Q: The target is a DUF2442 domain-containing protein from a Caldilineaceae bacterium: MNLETFVNVVSAEVVGPYQIRLTFDDGLERVIDFREVLHGPVFAPLHDQTIFAQVTVNQDTGTIEWPTGADFSPVVLHDWPDYVEVLKQQQRHLAVV

The starting antibody Fv, numbered sequentially along each chain, is: VH: QVQLQQPGAELVQPGTSVRLSCKASGYTFTVYYMHWVKQRPGQGLEWIGEIRTHSGKTNYNEKFKTKATLTVDKSSSTAYMQLSSLTSEDSAVYYCTRYALFLDALDYWGQGTLVTVSA VL: DIQMTQSPASLSASVGETVTITCRASGNIRKYLAWYQQKQGKSPQLLVYNTKNLADGVPSRFSGSESGTQYSLKINSLQPEDFGSYYCQHVYIQPSTFGSGTKLELK

A: All structures and binding outcomes here are computed, with no experiment behind them.

Q: The first step swaps Y to E at light position 32 and Y to N at light position 49. With no reliable starting pose, neither tyrosine has assignable contacts. What happens?

A: Predicted binding is far stronger, and this becomes the parent sequence. Light E32 rests against target H39 and hydrogen-bonds to the G40 backbone, while light N49, a framework residue, hydrogen-bonds to target Q90. Smaller side chains may fit better at either site.

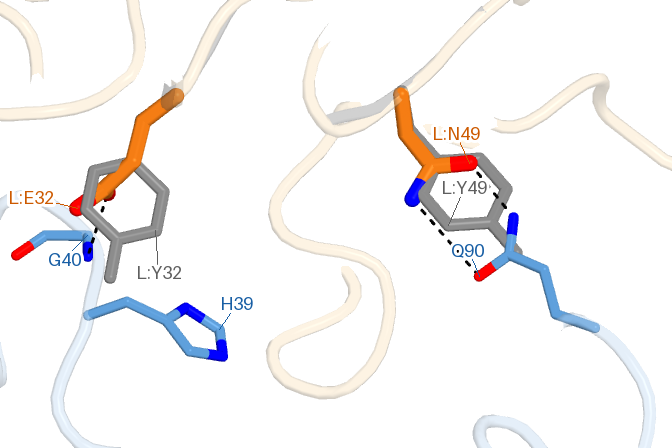
Light Y to E at 32 and Y to N at 49 near target H39, G40 and Q90, with old side chains gray, new ones orange and target residues blue. These views use one predicted model apiece and draw its polar contacts as dashes; some don't hold up in repeat predictions, and the text doesn't count them.

Q: What about T to R at heavy position 30 and L to Q at heavy position 103? The threonine hydrogen-bonds to target E4, and the leucine contacts target V86.

A: The pair is expected to hurt and is dropped. Heavy R30 bonds through its backbone to target S73, and heavy Q103 meets target Q90. Losing the nonpolar contact with V86 may contribute.

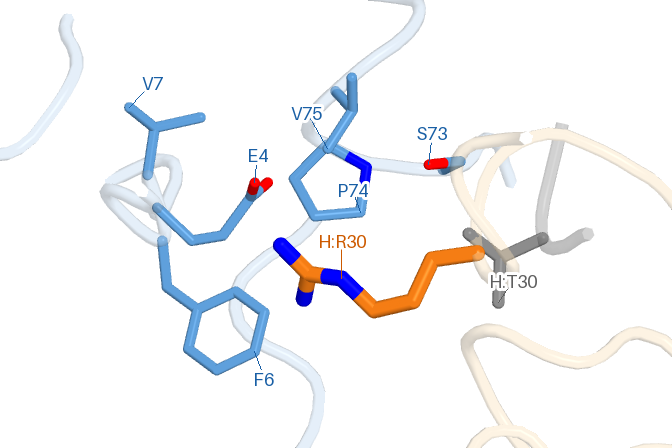
Heavy T to R at 30, with target E4 and S73.

Q: Next come V to L at heavy position 31, V to Y at light position 91 and S to F at light position 96. Heavy V31 touches target V76 and Y83, light V91 grazes target G40 and P41, and light S96 has no lasting contact.

A: These are predicted to destabilize the complex greatly, so the parent sequence stays. No reliable pose emerges. All three side chains grow, so crowding is plausible.

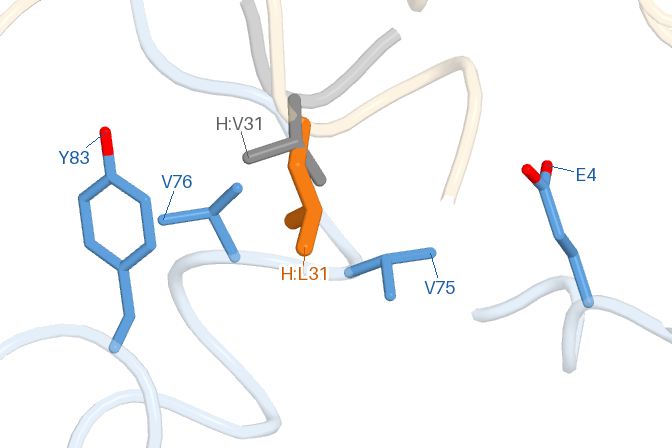
Heavy V to L at 31, with target V75, V76 and Y83.

Q: And T to Y at heavy position 30 with L to V at heavy position 101? The threonine bonds to target E4; the leucine lies against target V37, F43 and F72, its backbone bonding to H39.

A: Predicted binding is much weaker, with no dependable pose, and neither swap is kept. Valine may be too short for that hydrophobic patch, though the tyrosine could also be responsible.

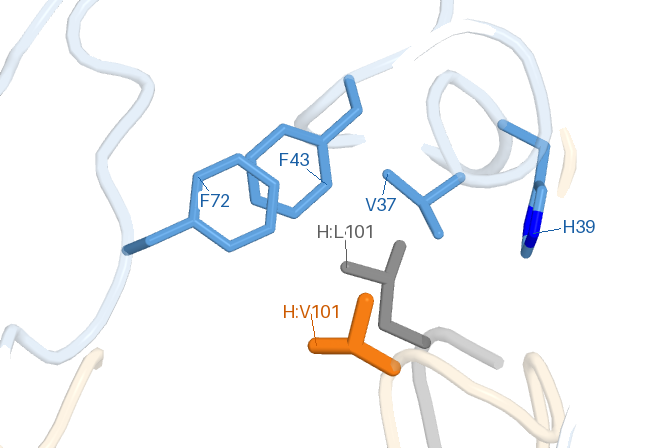
Heavy L to V at 101, with target V37, F43 and F72.

Q: Suppose the heavy chain takes R to K at position 52, Y to H at position 99 and F to L at position 102. The arginine contacts target V42 and bonds to the G69 backbone. The tyrosine skims target H39 through P41, and the phenylalanine sits among target V37, V76, W80, Y83, V84 and L87.

A: That is expected to hurt badly and is discarded. Placement becomes uncertain, perhaps because leucine fills less of the hydrophobic pocket or lysine cannot reproduce arginine's bonding geometry.

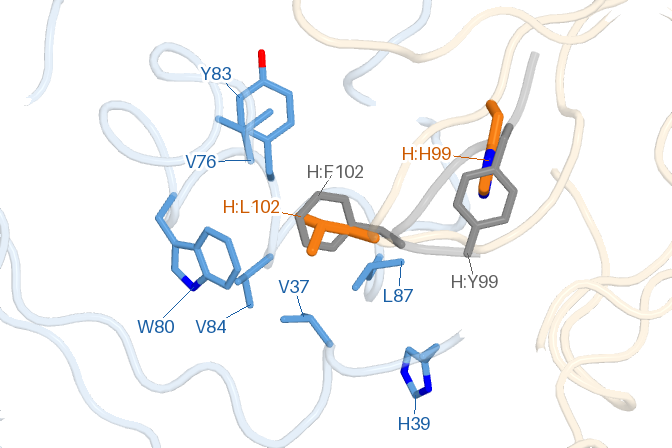
Heavy F to L at 102 and Y to H at 99, with target H39, W80 and Y83.

Q: How about K to Y at light position 52 and V to I at light position 91? The lysine brushes target L94, and the valine target G40 and P41.

A: Predicted binding is essentially unchanged, and the parent sequence stands. Light Y52 grazes target H93 and L94, and light I91 keeps valine's faint contacts. Both seem too marginal to matter much.

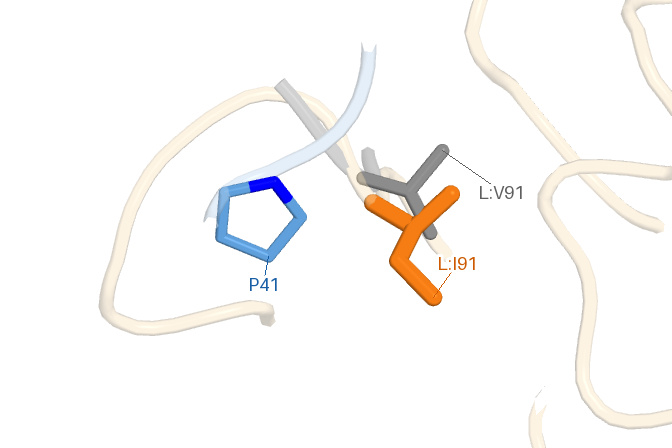
Light V to I at 91, with target P41.

Q: Consider V to F at heavy position 31, Y to R at heavy position 33 and N to Y at light position 49. The valine touches target V76 and Y83. The tyrosine contacts target V42 and F43 and bonds to the D71 backbone, while the asparagine bonds to target Q90.

A: A large destabilization is predicted, so none is retained. No pose is trustworthy. Possible causes include placing a charge beside nonpolar residues and losing the Q90 bond.

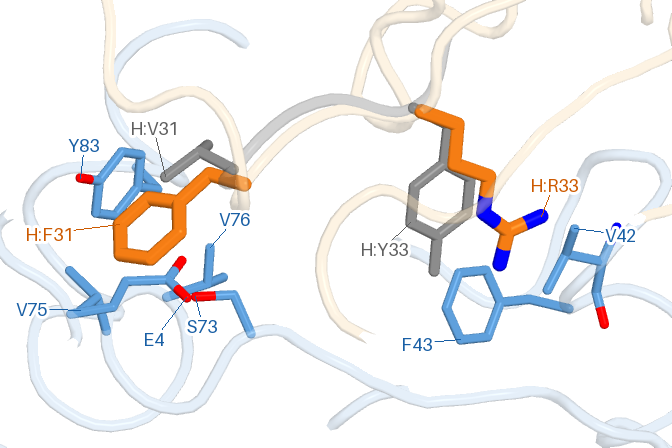
Heavy Y to R at 33 and V to F at 31, with target V42, F43, V76 and Y83.

Q: What does R to Y at light position 30 do alone? The arginine only brushes target H47.

A: Predicted binding is weaker, so arginine stays. The tyrosine finds no steady partner. Elsewhere, heavy H54 moves from target T61 to D71 and F72, and heavy K57 loses its packing against target G69. These contacts do not clearly explain the decline.

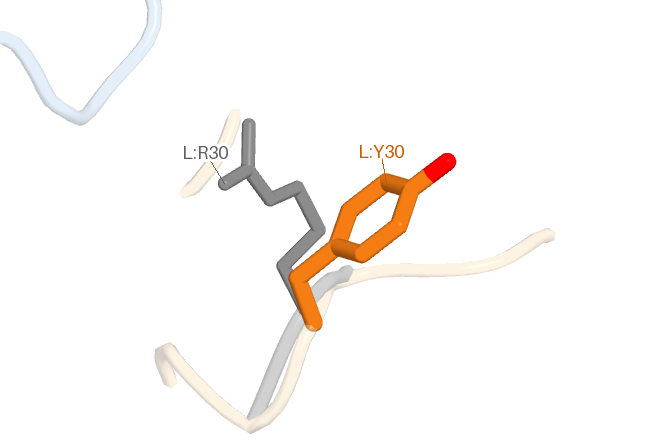
Light R to Y at 30, with no target residue near enough to draw.

Q: This step combines E to D at heavy position 50, K to Y at light position 31 and Q to H at light position 94. The glutamate grazes target V42, the lysine has no regular partner, and the glutamine skims target P41.

A: Together they are expected to help, and all enter the parent sequence. Light Y31 hydrogen-bonds to target R92 and leans on H93, light H94 covers target P41 and V42, and heavy D50 makes no lasting contact. The two rings probably add useful contact surface, though no swap is isolated.

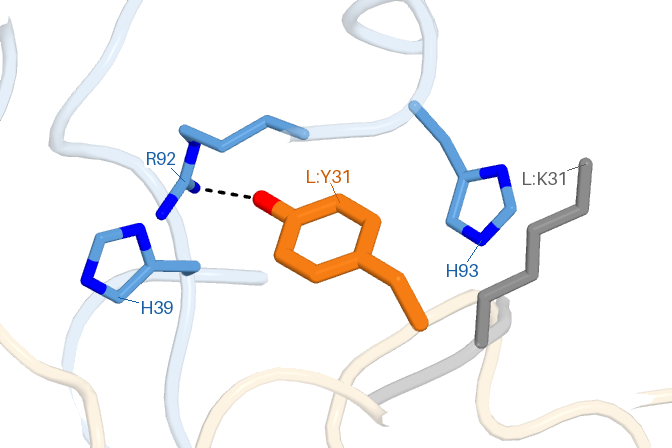
Light K to Y at 31, with target H39, R92 and H93.

Q: What of Y to N at heavy position 33, N to H at heavy position 59 and E to K at light position 32? The tyrosine engages target V42, F43 and D71, the asparagine grazes target V42, and the glutamate engages target H39 and G40.

A: Predicted binding is far weaker, and the set is dropped. No convincing pose remains. Losing the aromatic ring may matter, as may a positive charge near target R92.

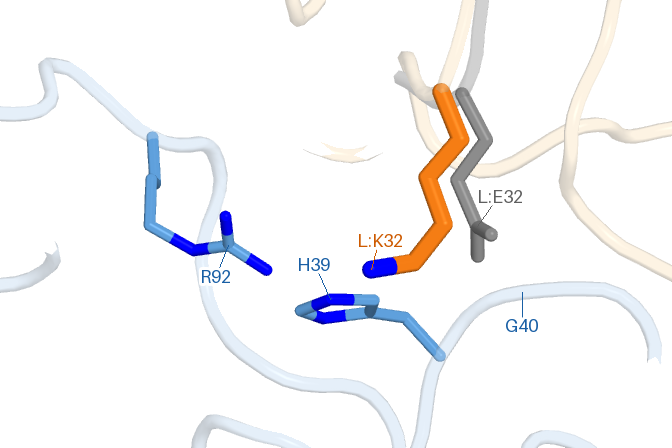
Light E to K at 32, with target H39, G40 and R92.

Q: And V to F at heavy position 31 by itself, where valine touches target V76 and Y83?

A: It is predicted to stabilize the complex and is carried forward. Heavy F31 keeps both contacts and adds target V75. The pose shifts, with heavy L101 regaining target V37 and heavy F102 losing target V76 and W80. The ring may cover this nonpolar surface better, which suggests that the earlier setback involving this swap came from its companions or the different parent sequence.

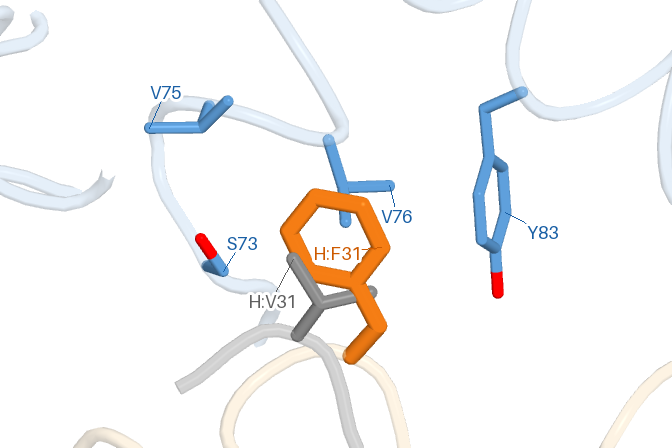
Heavy V to F at 31, with target V75, V76 and Y83.

Q: Now take F to V at heavy position 31, E to L at light position 32 and I to E at light position 93. The phenylalanine contacts target V75, V76 and Y83, the glutamate engages target H39 and G40, and the isoleucine brushes target P41.

A: Predicted binding is stronger, making this the parent sequence. Heavy V31 holds all three contacts, light L32 meets target H39 without the G40 bond, and light E93 only grazes target P41. The pose shifts again: heavy Y33 loses its contacts, while target D71 gains a salt bridge from heavy R52 and a hydrogen bond from heavy H54. That polar network may explain the gain, which cannot be assigned to one swap.

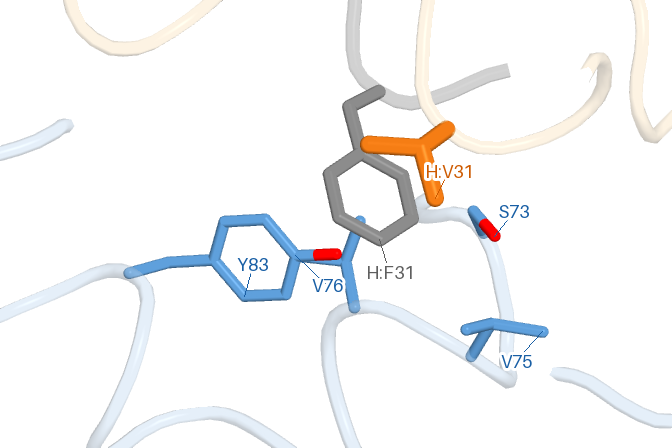
Heavy F to V at 31, with target S73, V75, V76 and Y83.

Q: What follows from R to Y at heavy position 52 and N to D at light position 53? The arginine engages target V42, G69 and D71; the asparagine hydrogen-bonds to target Q90 and the Q91 backbone.

A: They are expected to hurt severely and are left out. Heavy Y52 lies along target D71 through S73 and bonds to the S73 backbone, but cannot form the salt bridge. Light D53 touches target Q90 with neither hydrogen bond. Losing arginine's charge and asparagine's donor group is a likely cause.

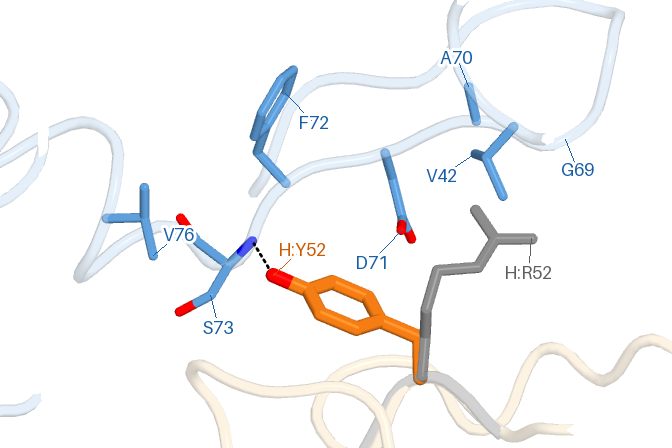
Heavy R to Y at 52, with target V42, G69, D71 and S73.

Q: How about F to M at heavy position 102 and L to S at light position 32? The phenylalanine sits among target V37, V76, W80, Y83, V86 and L87, and the leucine against target H39.

A: The pair is predicted to destabilize the complex sharply and is not kept. The pose is unresolved. Flexible methionine may replace the ring poorly, and serine may be too small to cover H39.

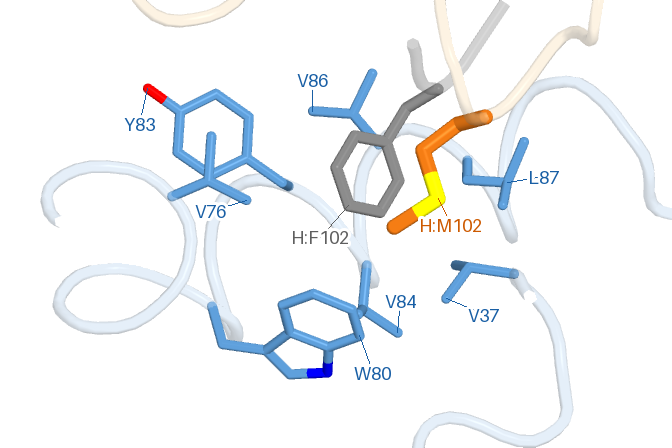
Heavy F to M at 102, with target V37, W80, Y83 and L87.

Q: And F to L at heavy position 102, Y to K at light position 31 and L to T at light position 32? The phenylalanine and leucine have those same contacts, while the tyrosine bonds to target H39 and R92 and rests against R92 and L94.

A: Predicted binding is much weaker, without a credible pose, so the parent sequence holds. Removing two well-connected aromatic rings probably contributes.

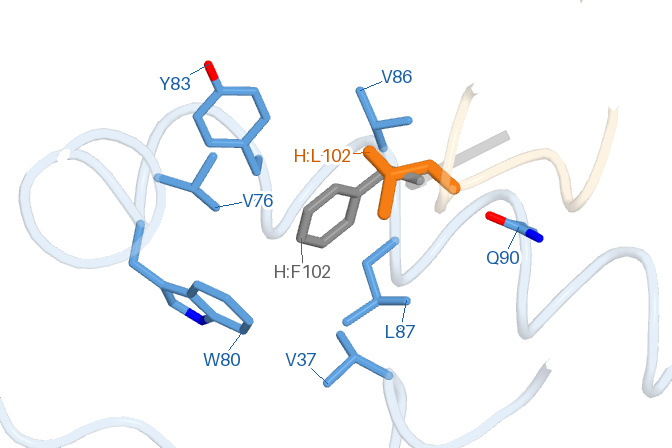
Heavy F to L at 102, with target V76, W80, Y83 and L87.

Q: Which design is best overall?

A: The one from the twelfth step, with predicted binding far stronger than at the start. It carries heavy D50 and light Y31, L32, N49, E93 and H94: VH: QVQLQQPGAELVQPGTSVRLSCKASGYTFTVYYMHWVKQRPGQGLEWIGDIRTHSGKTNYNEKFKTKATLTVDKSSSTAYMQLSSLTSEDSAVYYCTRYALFLDALDYWGQGTLVTVSA VL: DIQMTQSPASLSASVGETVTITCRASGNIRYLLAWYQQKQGKSPQLLVNNTKNLADGVPSRFSGSESGTQYSLKINSLQPEDFGSYYCQHVYEHPSTFGSGTKLELK

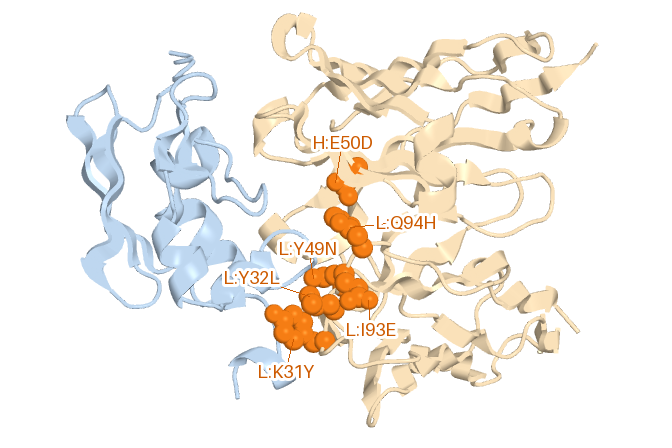
The final complex, with the target pale blue, the binder pale orange and side chains that differ from the start as orange spheres.

Q: What does this target want from a binder?

A: The predictions favor hydrophobic anchors: heavy L101 against target F43 and F72, and aromatic heavy F102 in the pocket around target W80 and Y83. Heavy position 31 accepts valine or phenylalanine, depending on context. Acidic target D71 suits positive heavy R52 and K57, supported by hydrogen bonds from heavy H54 and S55.

They also favor amides at light positions 49 and 53 for target Q90, rings at light 31 and 94 for target R92 and P41, and leucine or glutamate at light 32 beside target H39. They disfavor shrinking the anchors, replacing heavy R52 or Y33, and removing those amides, although each warning rests on swaps made in combination.